Biochemist: A tryptophan on one of the target's strands stands out at this site, with a glutamate and a lysine nearby. The target is a DUF302 domain-containing protein from the Terrabacteria group, possibly a single domain of it, and the binder is a 64-residue minibinder.

The target sequence: MFHYTVSTTKSLDEAIAALGGALKERSFGVLWELDMASKLHEKGVDYNGSFRVLEVCNPKVAKEVLEHNDLAGYFLPCKIVVYTDKNGSNQIGLTNPTALMSLVGDEKLSAIATDIEKTLKEAIDAAR

The starting binder: SGTVIPSIVIFPDDNDEPRAFVYVRIEKDGEVSEEEKKRLEEEADKAYEEALKLAKKIVEKLKQ

Structural biologist: Every structure and binding effect here is a computational prediction, with no experimental measurement behind it. Each design mutates the baseline, meaning the best binder so far, and is compared with it.

Biochemist: What happens with proline 12 to glutamate, aspartate 16 to leucine and phenylalanine 21 to tyrosine?

Structural biologist: These sit on the binder's two strands. Pro12 rests on target Phe2 and His3, Asp16 hydrogen-bonds to that histidine, and Phe21 lies against target Met36 and Val53. Predicted binding is greatly reduced, and no reliable complex emerges. Adding polar groups at greasy contacts while removing a hydrogen bond could explain it, but the effects can't be separated.

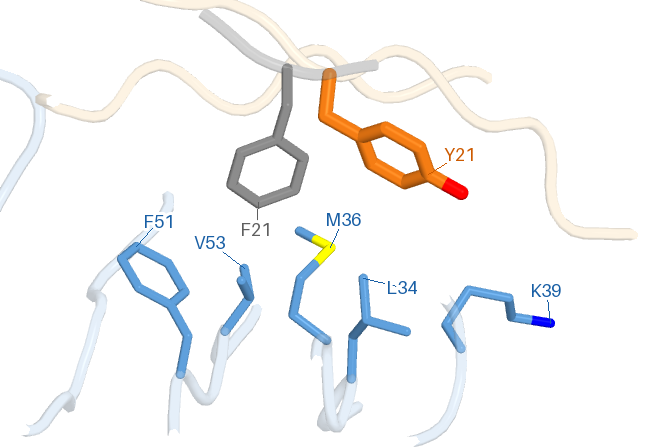
Phenylalanine 21 to tyrosine, with the old side chain gray, the new one orange, and target Leu34, Met36, Lys39, Phe51 and Val53 blue. In every panel, a dashed line is a polar contact in that particular model; the discussion ignores those that don't recur across predictions.

Biochemist: And isoleucine 8 to methionine with leucine 54 to methionine?

Structural biologist: Ile8, on the first strand, only grazes target Lys79, while Leu54, on the helix, leans on target Tyr74. The modelled interface improves, making this the baseline. Met54 keeps the tyrosine contact, and the Met8 backbone hydrogen-bonds to Lys79. Flexible methionines may let the binder settle better, though either mutation could be responsible.

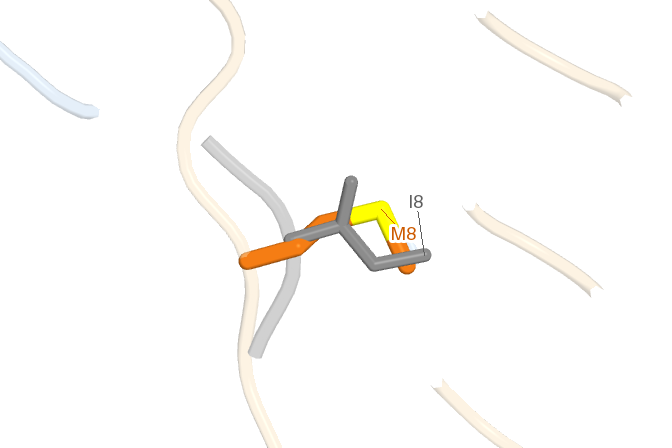
Isoleucine 8 to methionine, with no target residue near enough to draw.

Biochemist: How about isoleucine 10 to threonine, phenylalanine 21 to proline and lysine 61 to arginine?

Structural biologist: Ile10 contacts target Phe2 and Thr95, bonding to the latter through its backbone. Phe21 covers target Leu34 and Met36, and the helix's Lys61 touches target Leu103. The predicted effect is strongly negative, leaving the binder without a credible placement. Proline, which lacks a backbone NH, may disrupt the second strand, and threonine offers less hydrophobic surface.

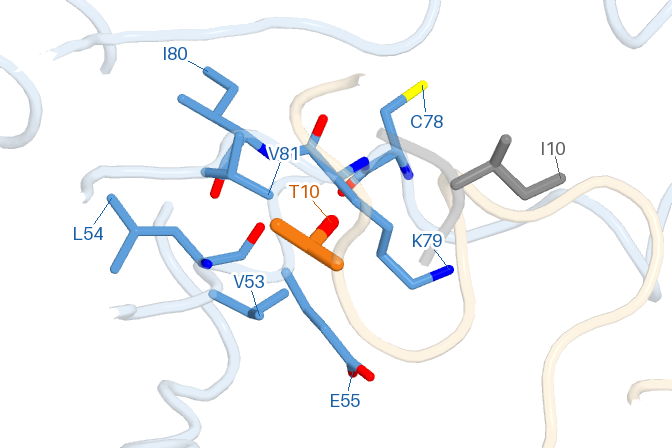
Isoleucine 10 to threonine, overlaid on the earlier pose near target Val53, Glu55, Lys79 and Val81.

Biochemist: What does isoleucine 58 to valine do alone?

Structural biologist: Ile58 reaches from the helix to target Phe75 and Leu103. The modelled interaction gets stronger, and this becomes the baseline. Val58 keeps only Phe75. Binder Pro6 now touches target Tyr74, and Ser7 and Met8 hydrogen-bond to its backbone, while Met8 loses its bond to Lys79. A smaller side chain perhaps relieves crowding.

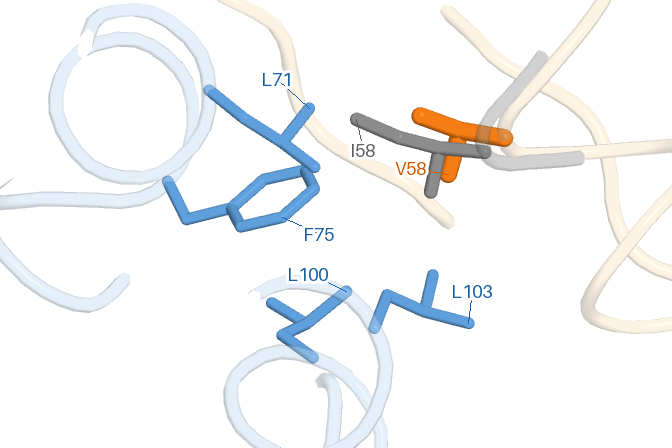
Isoleucine 58 to valine beside target Leu71, Phe75, Leu100 and Leu103.

Biochemist: Take threonine 3 to isoleucine, valine 9 to isoleucine and phenylalanine 11 to tryptophan.

Structural biologist: All lie on the first strand. Thr3 has no lasting partner, Val9 touches target Val53 and Lys79, and Phe11 meets target Phe51. The combination is predicted to be damaging, so the baseline stands. Ile9 trades Val53 for Val81, and Trp11 spreads across target His3, Phe51, Val81, Tyr83, Gly93 and Leu94. However, binder residues 6 to 8 lose their new links to Tyr74, which may offset that packing.

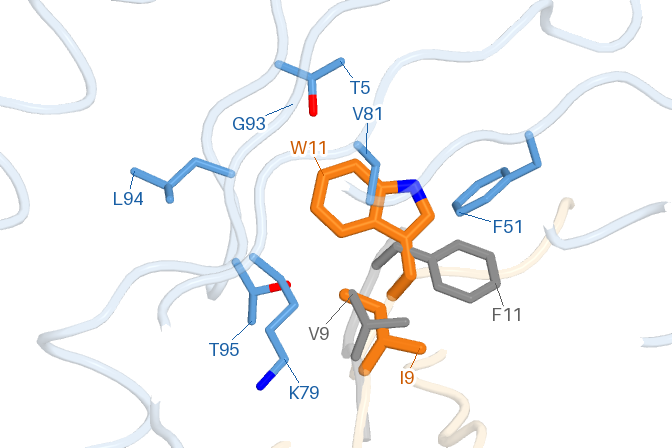
Phenylalanine 11 to tryptophan and valine 9 to isoleucine, near target Phe51, Lys79, Val81, Gly93 and Leu94.

Biochemist: What about arginine 25 to valine with lysine 61 to glutamate?

Structural biologist: Arg25, on the second strand, lies against the target's tryptophan, Trp32, and forms a salt bridge with its Glu55. Lys61 touches target Leu103. The modelled interface deteriorates sharply. Both replacements keep their packing partners, but the salt bridge goes, as do those first-strand links to Tyr74. Leaving Glu55 without its positive partner is a likely cost, though the charge reversal at 61 may contribute.

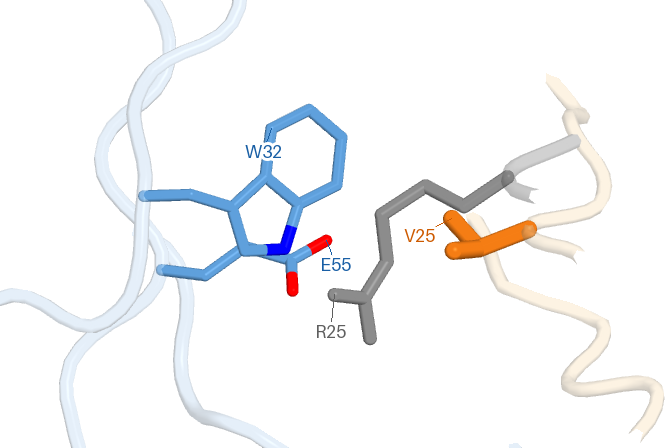
Arginine 25 to valine beside target Trp32 and Glu55.

Biochemist: And proline 6 to serine, methionine 8 to leucine and phenylalanine 11 to isoleucine?

Structural biologist: Pro6 and Met8 both lean on target Tyr74, with Met8 also bonding to its backbone and touching Phe75. Phe11 meets target Phe51. Predicted binding is reduced. Ser6 finds no stable partner, Leu8 keeps only Phe75, and Ile11 touches Phe51 and Val81. Binder Ser7 swaps its bonds to Tyr74 and Lys79 for one to Glu55, so this end of the strand may be less well anchored.

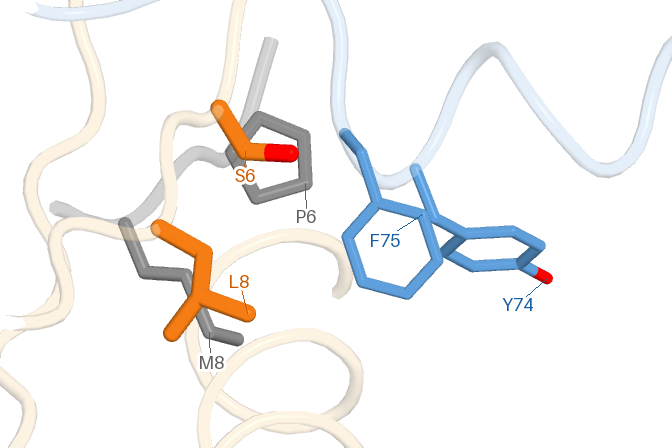
Methionine 8 to leucine and proline 6 to serine, near target Tyr74 and Phe75.

Biochemist: What comes of serine 7 to threonine, proline 12 to glutamate and valine 58 to proline?

Structural biologist: Ser7 hydrogen-bonds to target Lys79 and the Tyr74 backbone, Pro12 rests on target Phe2 and His3, and Val58 touches target Phe75. The predicted effect is heavily negative, and no dependable binding mode appears. Proline could kink the helix, and Glu12 again puts charge against an aromatic ring.

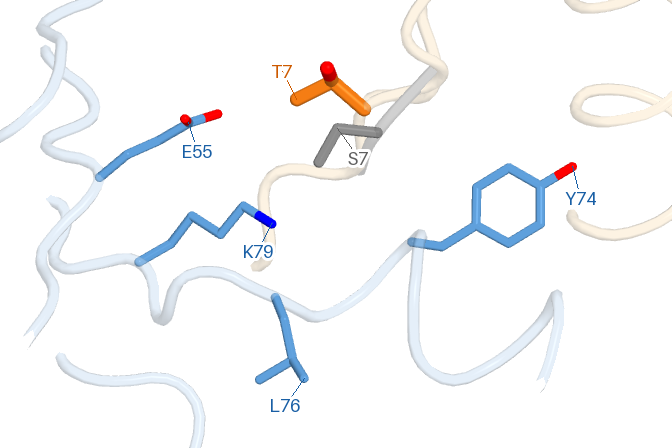
Serine 7 to threonine, overlaid on the earlier pose near target Glu55, Tyr74, Leu76 and Lys79.

Biochemist: How does valine 9 to isoleucine fare with phenylalanine 11 to tryptophan and alanine 51 to methionine?

Structural biologist: Val9 touches target Val53 and Lys79, Phe11 meets target Phe51, and the helix's Ala51 touches target Tyr74. Predicted binding is improved, and all three enter the baseline. Ile9 and Trp11 pack as they did in the earlier combination, and the first strand again gives up its links to Tyr74. But Met51 now lies against that tyrosine, binder Met54 reaches Phe75, and Met8 regains its bond to Lys79. Better packing from the helix may compensate.

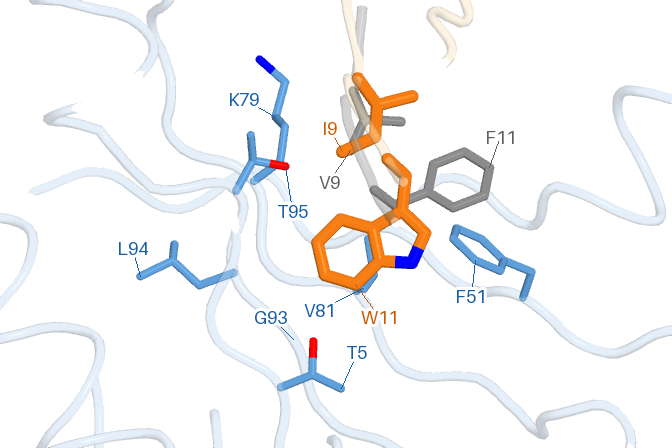
Phenylalanine 11 to tryptophan and valine 9 to isoleucine, with target Thr5, Phe51, Lys79, Val81 and Thr95.

Biochemist: What about serine 7 to glutamate, isoleucine 9 to tyrosine and tryptophan 11 to serine?

Structural biologist: Ser7 bonds to target Lys79, Ile9 touches Lys79 and Val81, and Trp11 fills the pocket around target Phe51 and Tyr83. The modelled interaction gets much weaker. Glu7 forms a salt bridge with Lys79 but sits near the like-charged Glu55. Tyr9 bonds to Glu55 while binder Tyr23 stops doing so, and Ser11 hardly reaches the target. An emptied pocket and charge repulsion are both plausible causes.

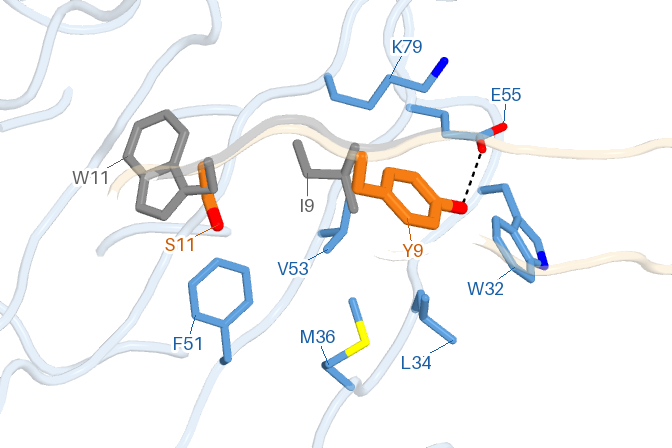
Tryptophan 11 to serine and isoleucine 9 to tyrosine, near target Leu34, Phe51, Val53, Glu55 and Lys79.

Biochemist: And tyrosine 23 to phenylalanine by itself?

Structural biologist: Tyr23, on the second strand, contacts target Trp32, Leu34 and Glu55, and hydrogen-bonds to the glutamate. The change is predicted to be damaging. Phe23 keeps the packing but cannot make the bond, and binder Met8 and Met54 slip off target Phe75. Although Ser7 picks up Glu55, the tyrosine hydroxyl appears to matter.

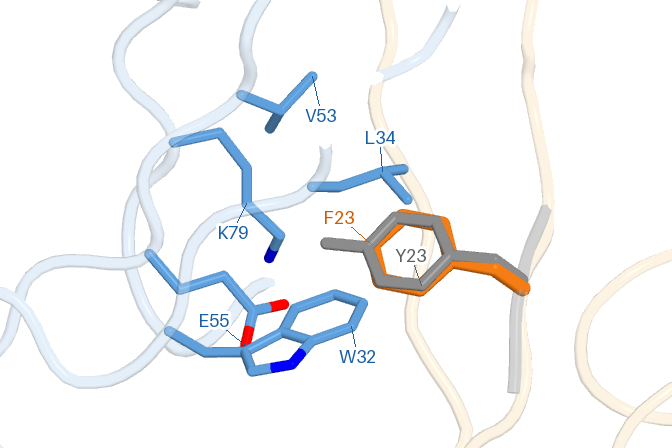
Tyrosine 23 to phenylalanine among target Trp32, Leu34, Val53, Glu55 and Lys79.

Biochemist: Take tryptophan 11 to tyrosine with valine 58 to isoleucine.

Structural biologist: Trp11 occupies its pocket, and Val58 now touches target Phe75 and Leu103. The modelled interface deteriorates. Tyr11 retains only target Phe51. Ile58 keeps both partners, yet binder Met8 and Met54 lose Phe75. The smaller ring probably underfills the pocket, while isoleucine may crowd the helix contact.

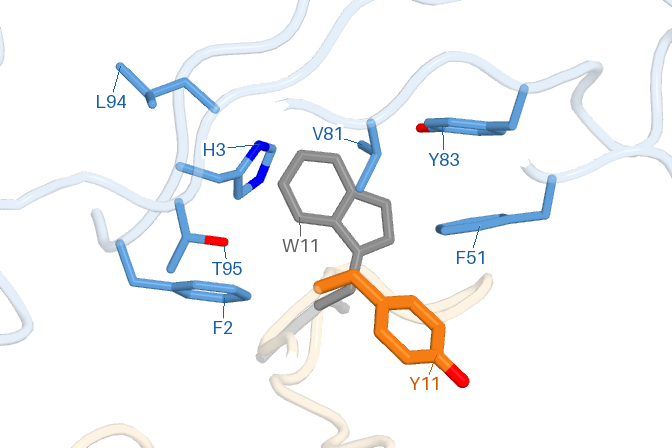
Tryptophan 11 to tyrosine near target His3, Phe51, Val81, Tyr83 and Leu94.

Biochemist: What does threonine 3 to isoleucine do alone?

Structural biologist: Thr3 has no persistent target contact. Predicted binding is essentially unchanged, and the baseline stays. Ile3 finds no partner either. This design differs from the earlier, weaker one carrying Ile3, Ile9 and Trp11 only by Met51, which suggests that the methionine helps in this setting.

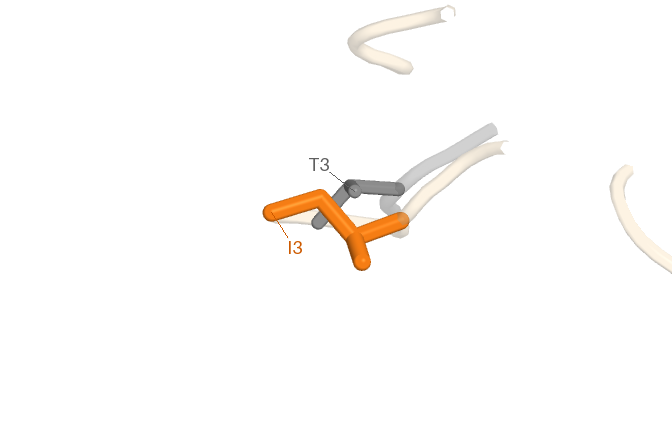
Threonine 3 to isoleucine, with no target residue close enough to show.

Biochemist: How about phenylalanine 21 to isoleucine with valine 58 to isoleucine?

Structural biologist: Phe21 now spans target Leu34, Met36, Lys39 and Leu40, and Val58 touches target Phe75 and Leu103. Predicted binding is sharply reduced. Ile21 abandons that patch for target Phe51, and although Ile58 keeps its partners, Met8 and Met54 again lose Phe75. A branched side chain probably can't cover what the flat ring does, though Ile58 may share the blame.

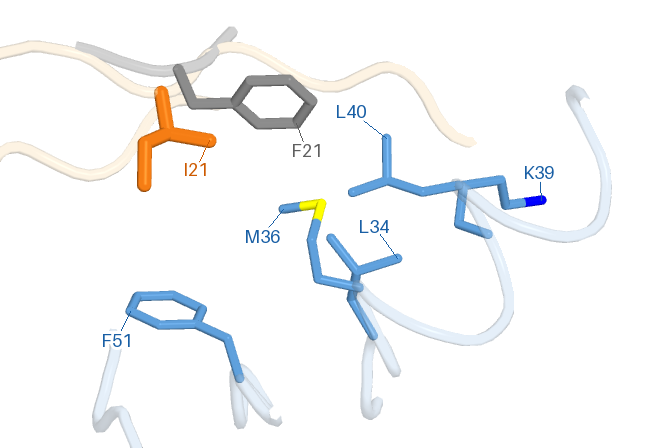
Phenylalanine 21 to isoleucine near target Leu34, Met36, Lys39, Leu40 and Phe51.

Biochemist: And tryptophan 11 to lysine with tyrosine 23 to phenylalanine?

Structural biologist: Trp11 fills the pocket, while Tyr23 covers target Trp32 and Leu34 and bonds to Glu55. The pair is predicted to be very damaging. Lys11 reaches only target Phe51 and Tyr83, and Phe23 only Trp32. The drop exceeds that for Phe23 alone, so a thin, charged side chain seems ill suited to this largely hydrophobic pocket.

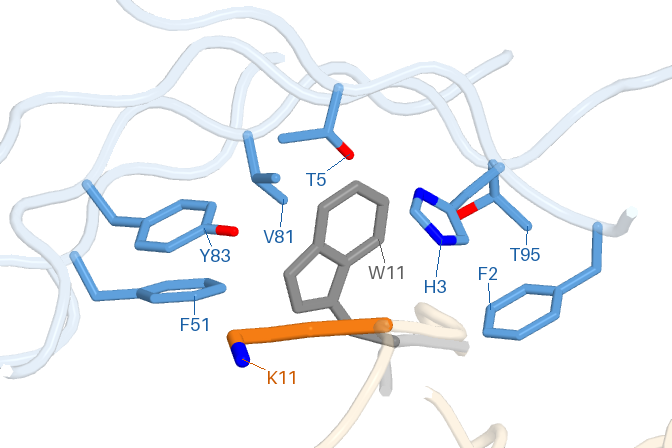
Tryptophan 11 to lysine near target Phe2, His3, Phe51, Val81 and Tyr83.

Biochemist: What happens with aspartate 14 to glycine and valine 24 to threonine?

Structural biologist: Asp14, in the loop between the strands, forms a salt bridge with target Lys86, and Val24 just brushes target Lys39. Both are predicted to be tolerated, without displacing the baseline. Gly14 loses the bridge, and Thr24 remains marginal. An ion pair between loops, probably exposed to water, may be worth little.

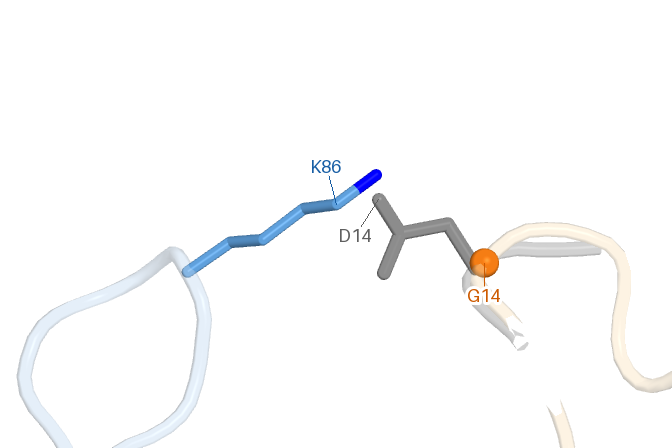
Aspartate 14 to glycine beside target Lys86.

Biochemist: What about proline 12 to arginine, tyrosine 23 to histidine and arginine 25 to tyrosine?

Structural biologist: Pro12 rests on target Phe2 and His3, while Tyr23 and Arg25 both engage target Trp32 and Glu55. The predicted effect is severely negative, with no trustworthy complex to inspect. Altering both of the glutamate's partners could suffice, although every design replacing Pro12 has also lacked a reliable pose.

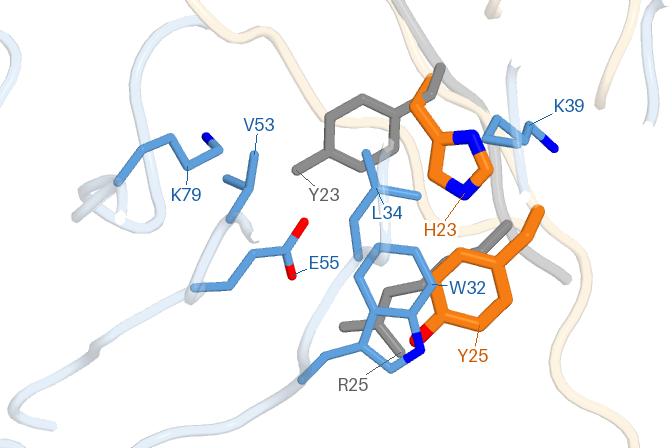
Tyrosine 23 to histidine and arginine 25 to tyrosine, overlaid on the earlier pose near target Trp32, Leu34 and Glu55.

Biochemist: And tryptophan 11 to isoleucine with arginine 25 to glutamine?

Structural biologist: Trp11 sits in its pocket, and Arg25 pairs with target Glu55 alongside Trp32. The modelled interaction gets far weaker. Ile11 keeps only target Phe51, and neutral Gln25 touches Trp32 without a salt bridge. Binder Met51 also loses Tyr74. Lost pocket filling and lost charge pairing probably both contribute.

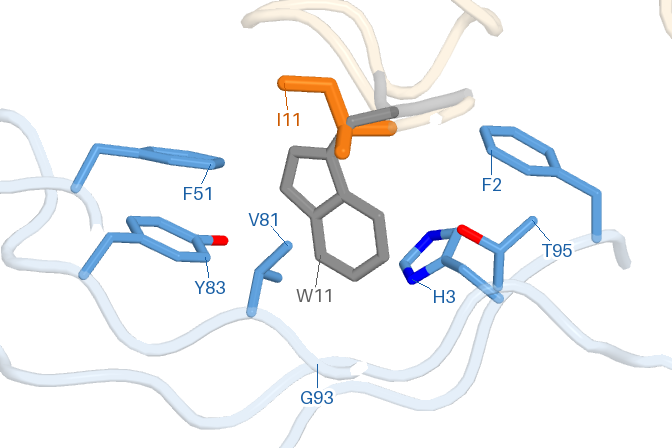
Tryptophan 11 to isoleucine near target His3, Phe51, Val81, Tyr83 and Gly93.

Biochemist: How about threonine 3 to isoleucine, glutamate 17 to valine and valine 58 to alanine?

Structural biologist: Thr3 and Glu17, on the strands, have no steady partners, while Val58 touches target Phe75 and Leu103. Predicted binding is improved, giving a new baseline. Ile3 and Val17 make no lasting contact, and Ala58 keeps only Phe75. Binder Ile9 gains target Val53, and Trp11 hydrogen-bonds to target Tyr83. Shrinking position 58 fits the earlier trend, but Val17 might also help by favoring a strand.

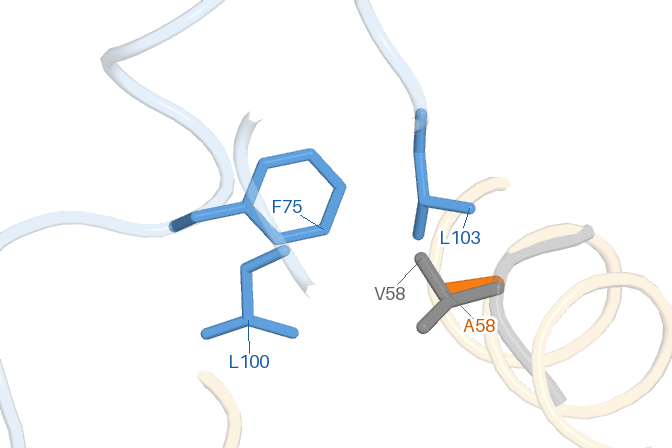
Valine 58 to alanine beside target Phe75, Leu100 and Leu103.

Biochemist: Which design comes out best overall?

Structural biologist: That last one, with a confidently modelled interface and predicted binding greatly improved over the start. It carries Ile3, Met8, Ile9, Trp11, Val17, Met51, Met54 and Ala58.

Its sequence: SGIVIPSMIIWPDDNDVPRAFVYVRIEKDGEVSEEEKKRLEEEADKAYEEMLKMAKKAVEKLKQ

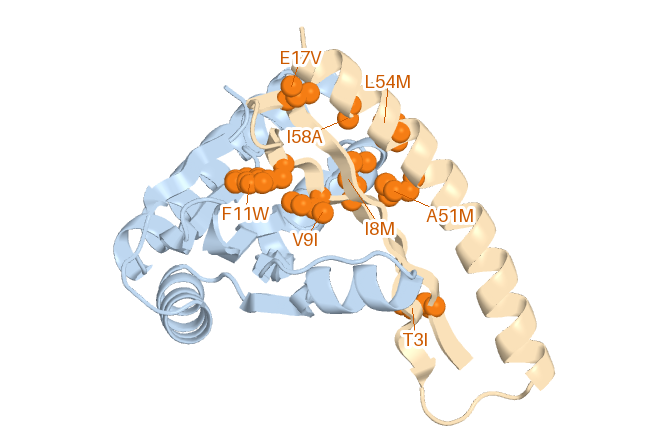
The whole final complex, with the target pale blue, the binder pale orange and side chains that differ from the start as orange spheres.

Biochemist: So what does this target want from a binder?

Structural biologist: The predictions favor a first strand whose backbone bonds to target Lys79 and Thr95, with hydrophobic residues at binder positions 8 to 10, tryptophan at 11 filling the pocket around target Phe51 and Tyr83, and proline at 12. On the second strand, they favor phenylalanine at 21 over the target's Leu34 and Met36, with tyrosine at 23 and arginine at 25 covering its Trp32 and engaging its Glu55. On the helix, methionines at 51 and 54 and a small residue at 58 suit the target's Tyr74 and Phase-matched neighbor Phe75, while binder positions 3, 14 and 24 look permissive.

Many of these preferences are inferred from combined mutations. With that caution, the predictions argue against smaller or charged residues at 11, charge at 12, new prolines within the strands or helix, extra bulk at 58, and removing either partner of the target's Glu55.